# Fitting a nanobody to a GIY-YIG nuclease

A tryptophan sits on a helix of this GIY-YIG nuclease from Xanthomonadales, offering its broad ring to a binding partner. Around it lie an aspartate, a second helix and a glycine-containing loop. Our binder for this site is a 112-residue nanobody.

Target sequence: MERQPCVYLLASARNGTIYVGVTSDLVTRIWQHREHVAGGFSARHDVTRLVWYEQHDAMESAIQREKRIKKWNREWKLRLIDSSNPSWRDLWPEIIGAVPTANVHGSPPSRG

Starting nanobody: EVQLVESGGGLVQAGGSLRLSCVASGITVSKARLAWYRQPPGNERDWVATIYKDYTYYADSVKGRFTVSRDNAKNTLYLQMNSLEPEDTATYYCWDVRNRIWGQGTLVTVSS

Co-folded model of the target and the binder:
């Protein structure tokens, strides 16, 4: 299956501007943000560092999760990033396979 | 089951060229996120290149010298290596990013 429903957070820098998005193809979508080909908010604010993502089984669950996270205040979004990625490292190398990490998706959601 | 089988390695003089092949089964190469890695003697595996859809990504050390491609009819991934240097000596591996499957590797030795 080619589709990879994901909710993701981009940041301009550590503790910088945060963008919340959803996609069925994480690699393509993050590439678009990084190359500024997607345009819009992320391009105007240089918000391109992938700092968090969550894979889902279905687009519907990813969209609902994305809508909930968008309503969170900034503090809750920061906690989400800090809990899994406290150094706010760019996760792009991980999703393109440039870092061979065991079990990167070892516990994907089985409930959508 | 997913299997990846590399071939095409051998001994080559510095400045020479070599093309590696990775024949896949259990996946469709045109839809997969596939990478080449290499492991120099006594060192860890280093990322070389990734291909996904129409996108290619390269480590800085090989840009302009190496080209990743595929032949969908043969379900095969290629790595064309030009202007080879002794530091390119390594066992080269094909890697399926999603399924976390390595091939068995093919040895490339570049003599000065």
């Amino acid at each position: 299956m080619e589709r990879q429903p994901c909710v993701y957070l981009l940041a301009s820098a550590r503790n910088g501007t945060i963008y919340v998005g959803v996609t069925s193809d994480l690699v393509t979508r993050i590439w678009q943000h990084r190359e500024h080909v997607a345009g819009g908010f992320s391009a105007r604010h240089d918000v391109t560092r992938l700092v968090w993502y969550e894979q889902h089984d279905a687009m519907e669950s990813a969209i609902q999760r994305e809508k909930r996270i968008k309503k969170w205040n900034r503090e809750w979004k920061l906690r989400l990033i800090d809990s899994s990625n406290p150094s706010w490292r760019d996760l792009w190398p991980e999703i393109i396979g440039a870092v061979p990490t065991a079990n990167v998706h070892g516990s994907p959601p089985s409930r959508g | 089951e997913v299997q990846l089988v590399e071939s095409g390695g051998g001994l080559v003089q510095a400045g020479g060229s070599l093309r590696l092949s990775c024949v896949a089964s259990g996946i469709t190469v045109s839809k997969a996120r596939l990478a080449w890695y290499r492991q120099p003697p006594g060192n860890e595996r280093d990322w070389v290149a990734t291909i996904y859809k129409d996108y290619t990504y390269y480590a800085d050390s090989v840009k302009g010298r190496f080209t990743v491609s595929r032949d969908n009819a043969k379900n095969t991934l290629y790595l064309q290596m030009n202007s080879l240097e002794p530091e390119d000596t390594a066992t080269y591996y094909c890697w399926d990013v999603r399924n976390r499957i390595w091939g068995q590797g093919t040895l490339v030795t570049v003599s000065s």

Structures and outcomes here are all computed, with each effect resting on a model's assessment of the interface rather than on measurement. Numbering runs sequentially along each chain, without an antibody scheme. Each step makes substitutions in the template, the best nanobody so far.

## CDR2 and the target's Asp25

Is it true that Lys53Arg would leave binding unaffected? The binder's Lys53, in CDR2, forms a salt bridge with target Asp25.

Prediction: Yes, essentially unaffected. Arginine keeps the bridge and adds a hydrogen bond to target Thr28, with no evident gain. Either positive side chain seems adequate, and the template keeps lysine.

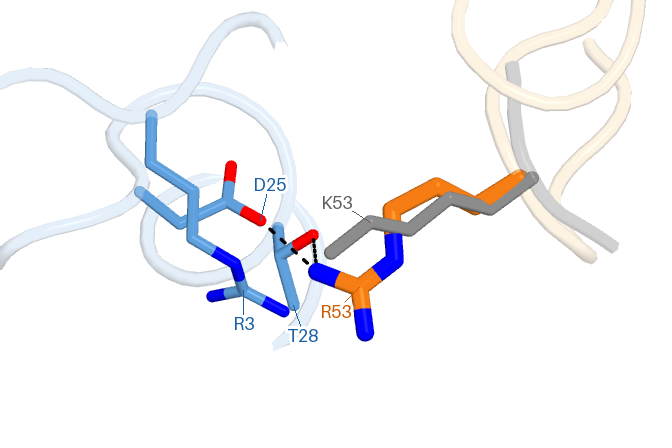
Lys53Arg beside target Arg3, Asp25 and Thr28, with the old side chain gray, the new one orange and target residues blue. Only one of the repeated predictions is pictured each time, with dashes for its possible hydrogen bonds; only those that persist from model to model count as bonds in the text.

What does Tyr52Ser mean for binding? The binder's Tyr52 hydrogen-bonds to target Asp25 and rests against both that residue and Val27.

Prediction: Reduced binding. The model finds no reliable pose. Serine has a hydroxyl too, but probably lacks the reach and surface of the tyrosine ring.

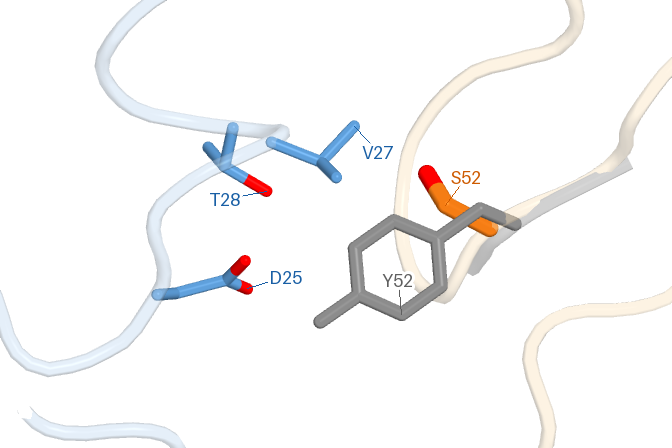
Tyr52Ser with target Asp25, Val27 and Thr28.

## The CDRs across the site

Does Ala35His compromise binding? The binder's Ala35, in CDR1, only grazes target Gly97.

Prediction: Yes, binding is compromised. The complex becomes uncertain, perhaps because a ring has little room so near the target's backbone.

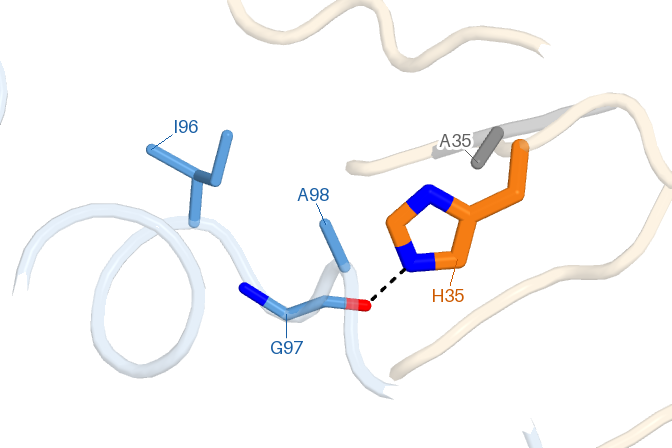
Ala35His with target Ile96, Gly97 and Ala98.

Would Thr28Asp/Arg33Ile/Tyr52Gly/Val97Ala leave binding unchanged? The binder's Thr28 has no lasting contact, while its Arg33 lies against target Val27 and hydrogen-bonds to the Ile95 backbone. Tyr52 meets target Asp25 and Val27, and the binder's Val97 covers target Gly97.

Prediction: No, binding would drop. No convincing pose emerges. Losing Tyr52 is a plausible cause, but the substitutions cannot be judged separately.

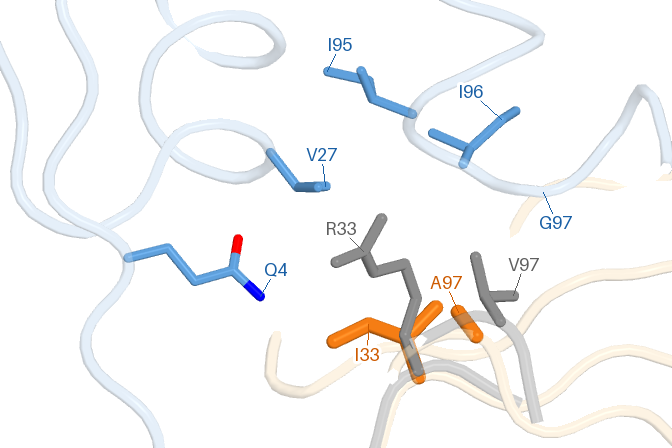
Arg33Ile and Val97Ala laid onto the earlier pose, near target Val27, Ile95, Ile96 and Gly97.

How does Tyr52Gln/Tyr55Ile/Arg98Lys/Arg100Tyr affect binding? Besides Tyr52 at target Asp25, this replaces Tyr55, which leans on target Thr28 and Trp31. The two CDR3 arginines brush target Gln4 and the stretch from Thr101 onward, respectively.

Prediction: Reduced binding. The model cannot place this variant confidently. Removing both CDR2 rings may cost too much packing, though the arginine substitutions could also contribute.

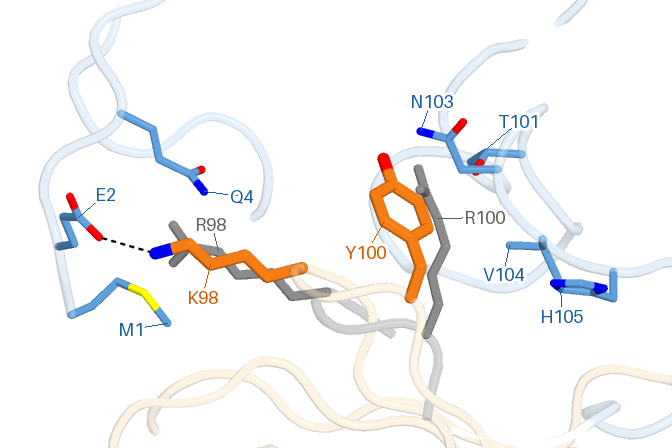
Arg100Tyr and Arg98Lys near target Glu2, Gln4, Thr101, Val104 and His105.

Does Arg33Val compromise binding? In CDR1, Arg33 touches target Val27 and donates a hydrogen bond to the backbone of target Ile95.

Prediction: It doesn't; it strengthens it. Val33 packs against target Ile96, as the binder's Val97 now does, while framework Trp47 loses that contact. A compact nonpolar group apparently suits this greasy patch better than a long charged one, even at the cost of a hydrogen bond. This variant becomes the template.

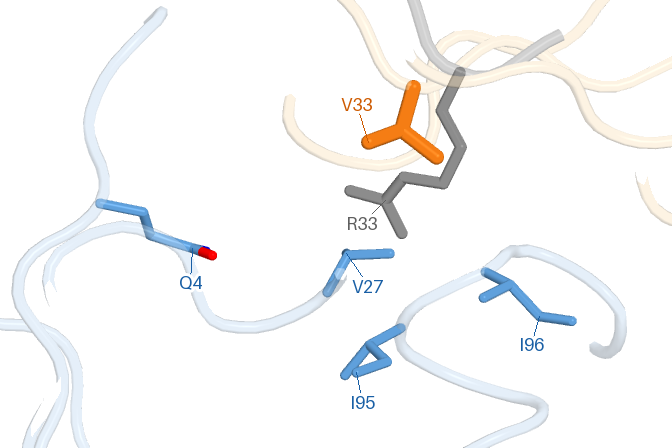
Arg33Val with target Gln4, Val27, Ile95 and Ile96.

Is binding indifferent to Tyr52Asn? In the new template, Tyr52 still hydrogen-bonds to target Asp25 and packs against Val27.

Prediction: No, binding would drop sharply. There is no dependable pose. Asparagine can donate hydrogen bonds, but is probably too short to do so here and offers little nonpolar surface.

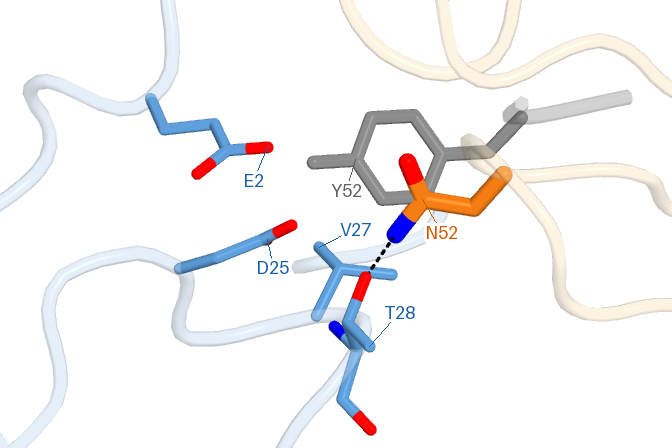
Tyr52Asn with target Glu2, Asp25, Val27 and Thr28.

What follows from Lys31Tyr/Ala35Phe/Tyr52Gln/Val97Ile? The binder's Lys31 forms a salt bridge with target Glu2, and Ala35 skims target Gly97. Tyr52 holds target Asp25, while Val97 sits against target Ile96 and Gly97.

Prediction: Greatly reduced binding. The pose is unresolved. Bulk at position 35 and the loss of Tyr52 have each hurt before, so either could be responsible.

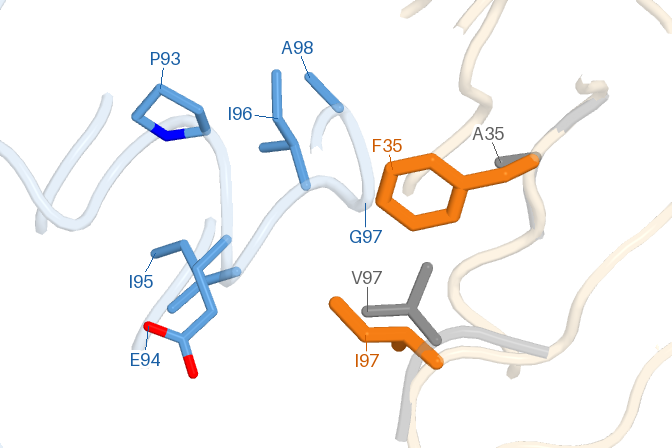
Val97Ile and Ala35Phe laid onto the earlier pose, near target Ile95, Ile96, Gly97 and Ala98.

Does Arg98Thr weaken binding? This CDR3 arginine makes only glancing contact with target Gln4, Asp25 and Val27.

Prediction: Yes, binding is weakened. The nanobody docks differently, with Thr98 against target Trp31. Arginine's faint contacts do not explain the loss, although its charge might help orient the binder near target Asp25.

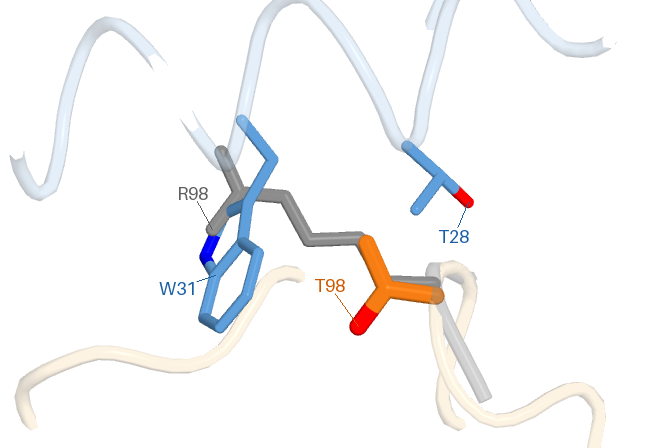
Arg98Thr near target Thr28 and Trp31, with the old binder laid onto the new pose.

Is it true that Tyr57Asp would leave binding unaffected? The binder's Tyr57, in CDR2, lies against target Trp92 and Ile96.

Prediction: Yes, about the same. Asp57 makes no consistent contact, however, and the nanobody adopts another pose, so this says little about how aspartate would fit the original one. The template keeps tyrosine.

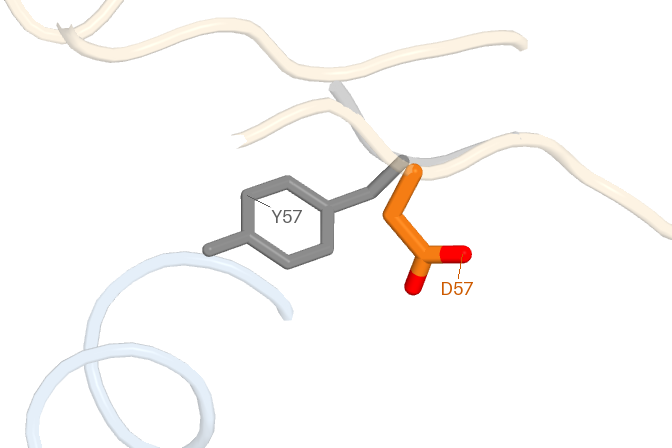
Tyr57Asp with the old binder laid onto the new pose, where no target residue is close enough to draw.

What is the consequence of Val33Asn? The binder's Val33 rests on target Ile96.

Prediction: Reduced binding. Asparagine restores the hydrogen bond to the target's Ile95 backbone but gives up the packing. Both polar residues that make this bond trail valine, suggesting that nonpolar contact is worth more here.

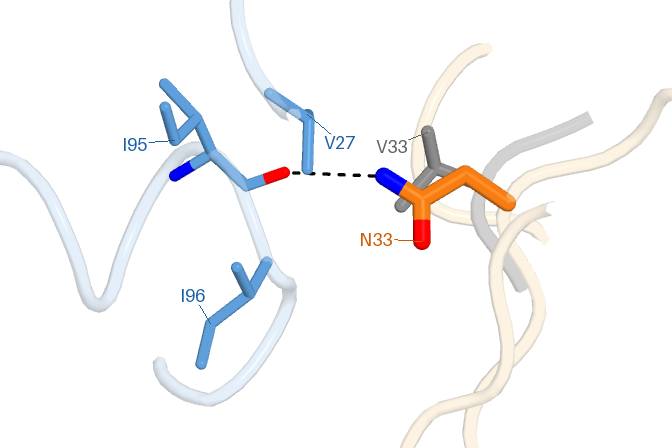
Val33Asn with target Val27, Ile95 and Ile96.

Does Tyr52Gly compromise binding? The side chain in question spans target Asp25 and Val27.

Prediction: Yes, severely. No credible pose remains. Glycine can supply neither the hydrogen bond nor the packing, and it may also loosen CDR2.

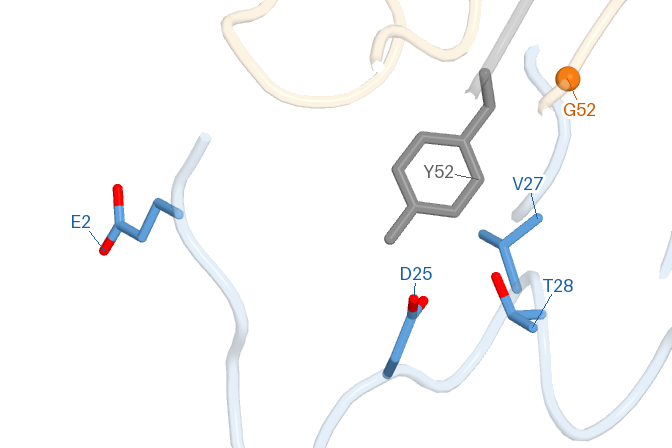
Tyr52Gly with target Glu2, Asp25, Val27 and Thr28.

Would Lys31Arg/Val33Pro/Tyr55Asn/Val97Leu leave binding as it is? The binder's Lys31 pairs with target Glu2 and its Tyr55 with target Trp31. Both valines touch target Ile96, and Val97 also reaches target Gly97.

Prediction: No, binding would fall steeply. The model settles on no trustworthy arrangement. Proline might distort CDR1 and asparagine removes a ring, but neither effect is isolated.

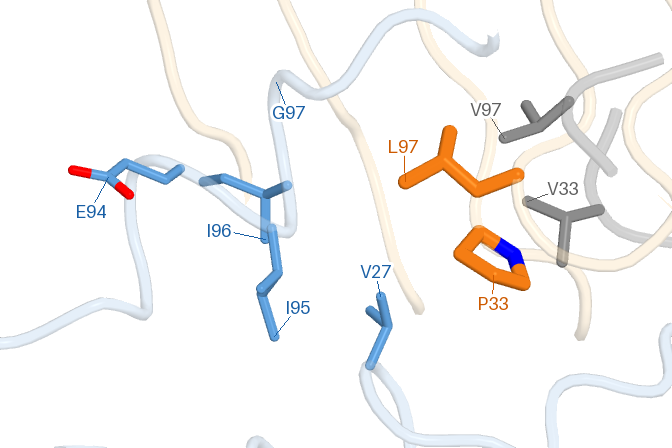
Val97Leu and Val33Pro near target Val27, Ile95, Ile96 and Gly97.

What does Tyr52Leu do to binding? Tyrosine offers a hydroxyl to target Asp25 and a ring face to target Val27.

Prediction: Greatly reduced binding. The pose is again uncertain. Leucine is nonpolar but neither flat nor able to hydrogen-bond, so hydrophobicity alone seems insufficient.

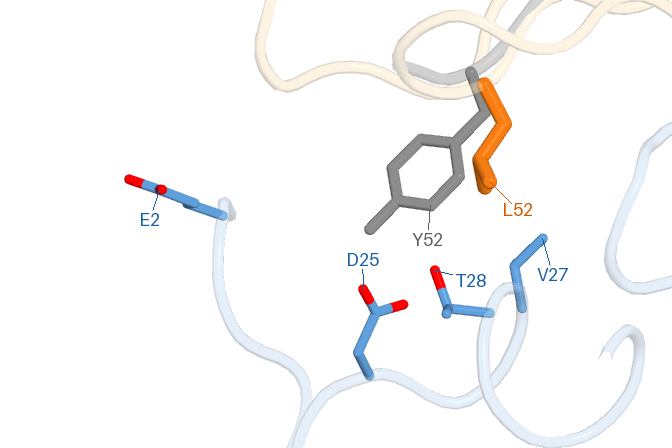
Tyr52Leu laid onto the earlier pose, beside target Glu2, Asp25, Val27 and Thr28.

## Around the target's Ile96

Is binding compromised by Thr50Phe? The binder's Thr50, in CDR2, packs against target Ile96 and hydrogen-bonds to its backbone.

Prediction: Yes, badly. The model loses confidence in the complex. Phenylalanine forfeits the hydrogen bond and probably crowds a spot that fits a small side chain.

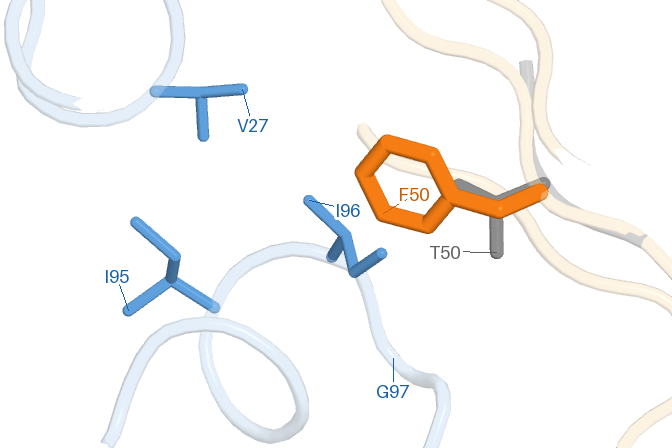
Thr50Phe laid onto the earlier pose, near target Val27, Ile95, Ile96 and Gly97.

Is it true that Tyr57Phe would leave binding unaffected? The binder's Tyr57 contacts target Trp92 and Ile96.

Prediction: No, binding would rise substantially. The pose shifts, and Phe57 reaches target Trp31 while keeping both earlier partners. The binder's Tyr55 also regains contact with target Thr28. Without its hydroxyl, the ring can probably settle further into this hydrophobic cluster. The variant becomes the template.

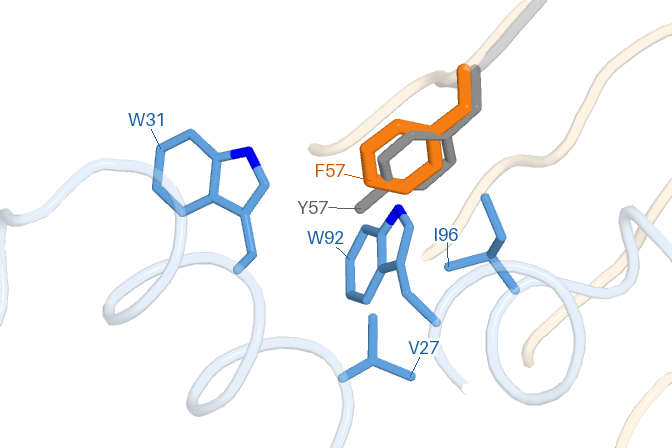
Tyr57Phe with target Val27, Trp31, Trp92 and Ile96.

## The first helix and the loops

How does Tyr52Leu fare alongside Phe57? Tyr52 retains its hydrogen bond to target Asp25 and its contact with target Val27.

Prediction: Greatly reduced binding. Once more, no reliable pose appears. Better packing nearby does not seem to replace what tyrosine provides.

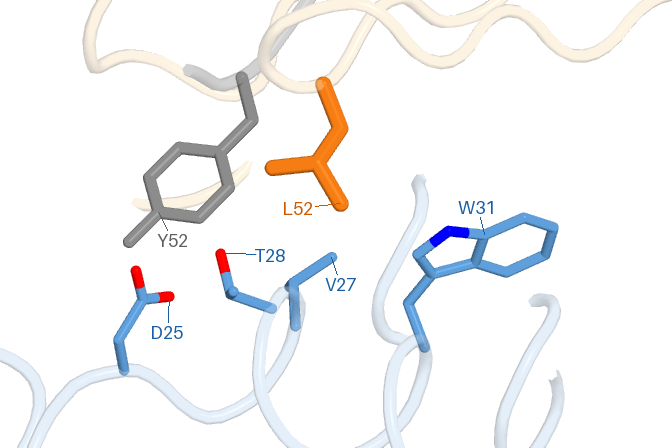
Tyr52Leu with target Asp25, Val27, Thr28 and Trp31.

Does Lys31Thr/Asp54Glu/Tyr55Phe/Arg100Asp compromise binding? The binder's Lys31 rests against target Glu2, and Asp54 has no stable partner. Tyr55 covers target Thr28 and Trp31, while Arg100 just brushes target Thr101.

Prediction: It doesn't; it strengthens it. Asp100 hydrogen-bonds to and packs against target Thr101, and Phe55 keeps the tyrosine's contacts. Thr31 only grazes target Glu2, and Glu54 remains unengaged. The binder's Trp95 gains contact with target Gly97 and Thr101, while its Val97 leaves target Ile96. A closer fit between CDR3 and the target loop may explain the gain, but no single substitution can claim it. All four are kept.

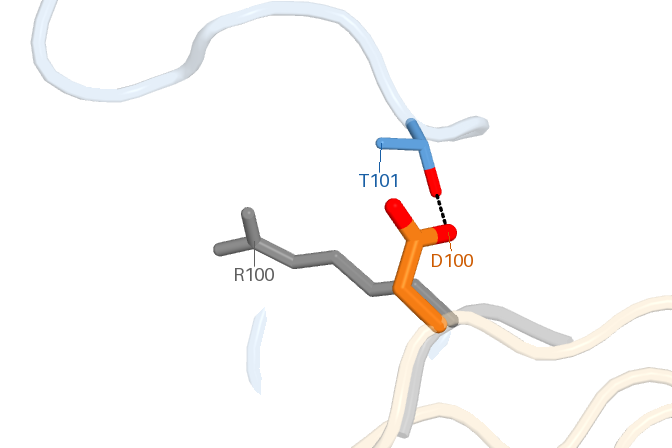
Arg100Asp with target Thr101.

## The whole interface

The best design carries Lys31Thr/Arg33Val/Asp54Glu/Tyr55Phe/Tyr57Phe/Arg100Asp. Its interface is confidently modelled, and its predicted binding is far better than that of the starting nanobody.

Final nanobody: EVQLVESGGGLVQAGGSLRLSCVASGITVSTAVLAWYRQPPGNERDWVATIYKEFTFYADSVKGRFTVSRDNAKNTLYLQMNSLEPEDTATYYCWDVRNDIWGQGTLVTVSS

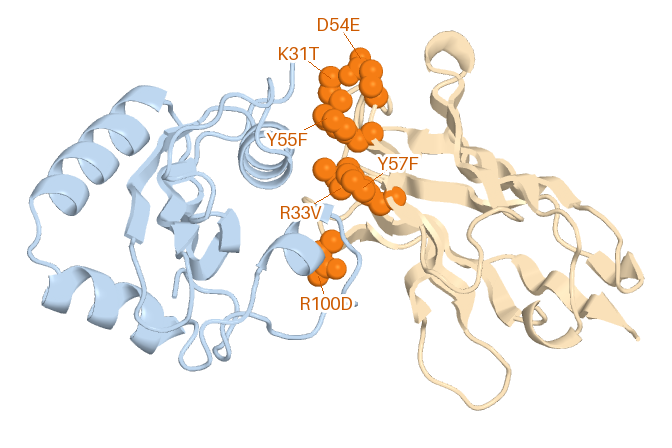
The final complex, with the target pale blue, the binder pale orange and side chains that differ from the start shown as orange spheres.

Around target Asp25 and Val27, the predictions favor tyrosine at binder position 52, combining a ring with a hydrogen bond donor. Beside it, lysine or arginine at 53 supplies a salt bridge. For the hydrophobic patch of target Trp31, Trp92 and Ile96, they favor phenylalanine at binder position 57 and a compact valine at 33, with a ring at 55 covering the target's Thr28 and Trp31.

Along the target's backbone from Ile96 to Val99, the modelled hydrogen bonds come from the binder's Thr50 and Tyr37, the latter never varied. The binder's Trp47, Trp95 and Val97 pack along the adjoining loop. Asp100 adds a bond to target Thr101, though its value was tested only in combination.

The predictions argue against replacing binder Tyr52 with a small or aliphatic residue, putting rings at 35 or 50, returning to a polar side chain at 33, or trading Arg98 for threonine.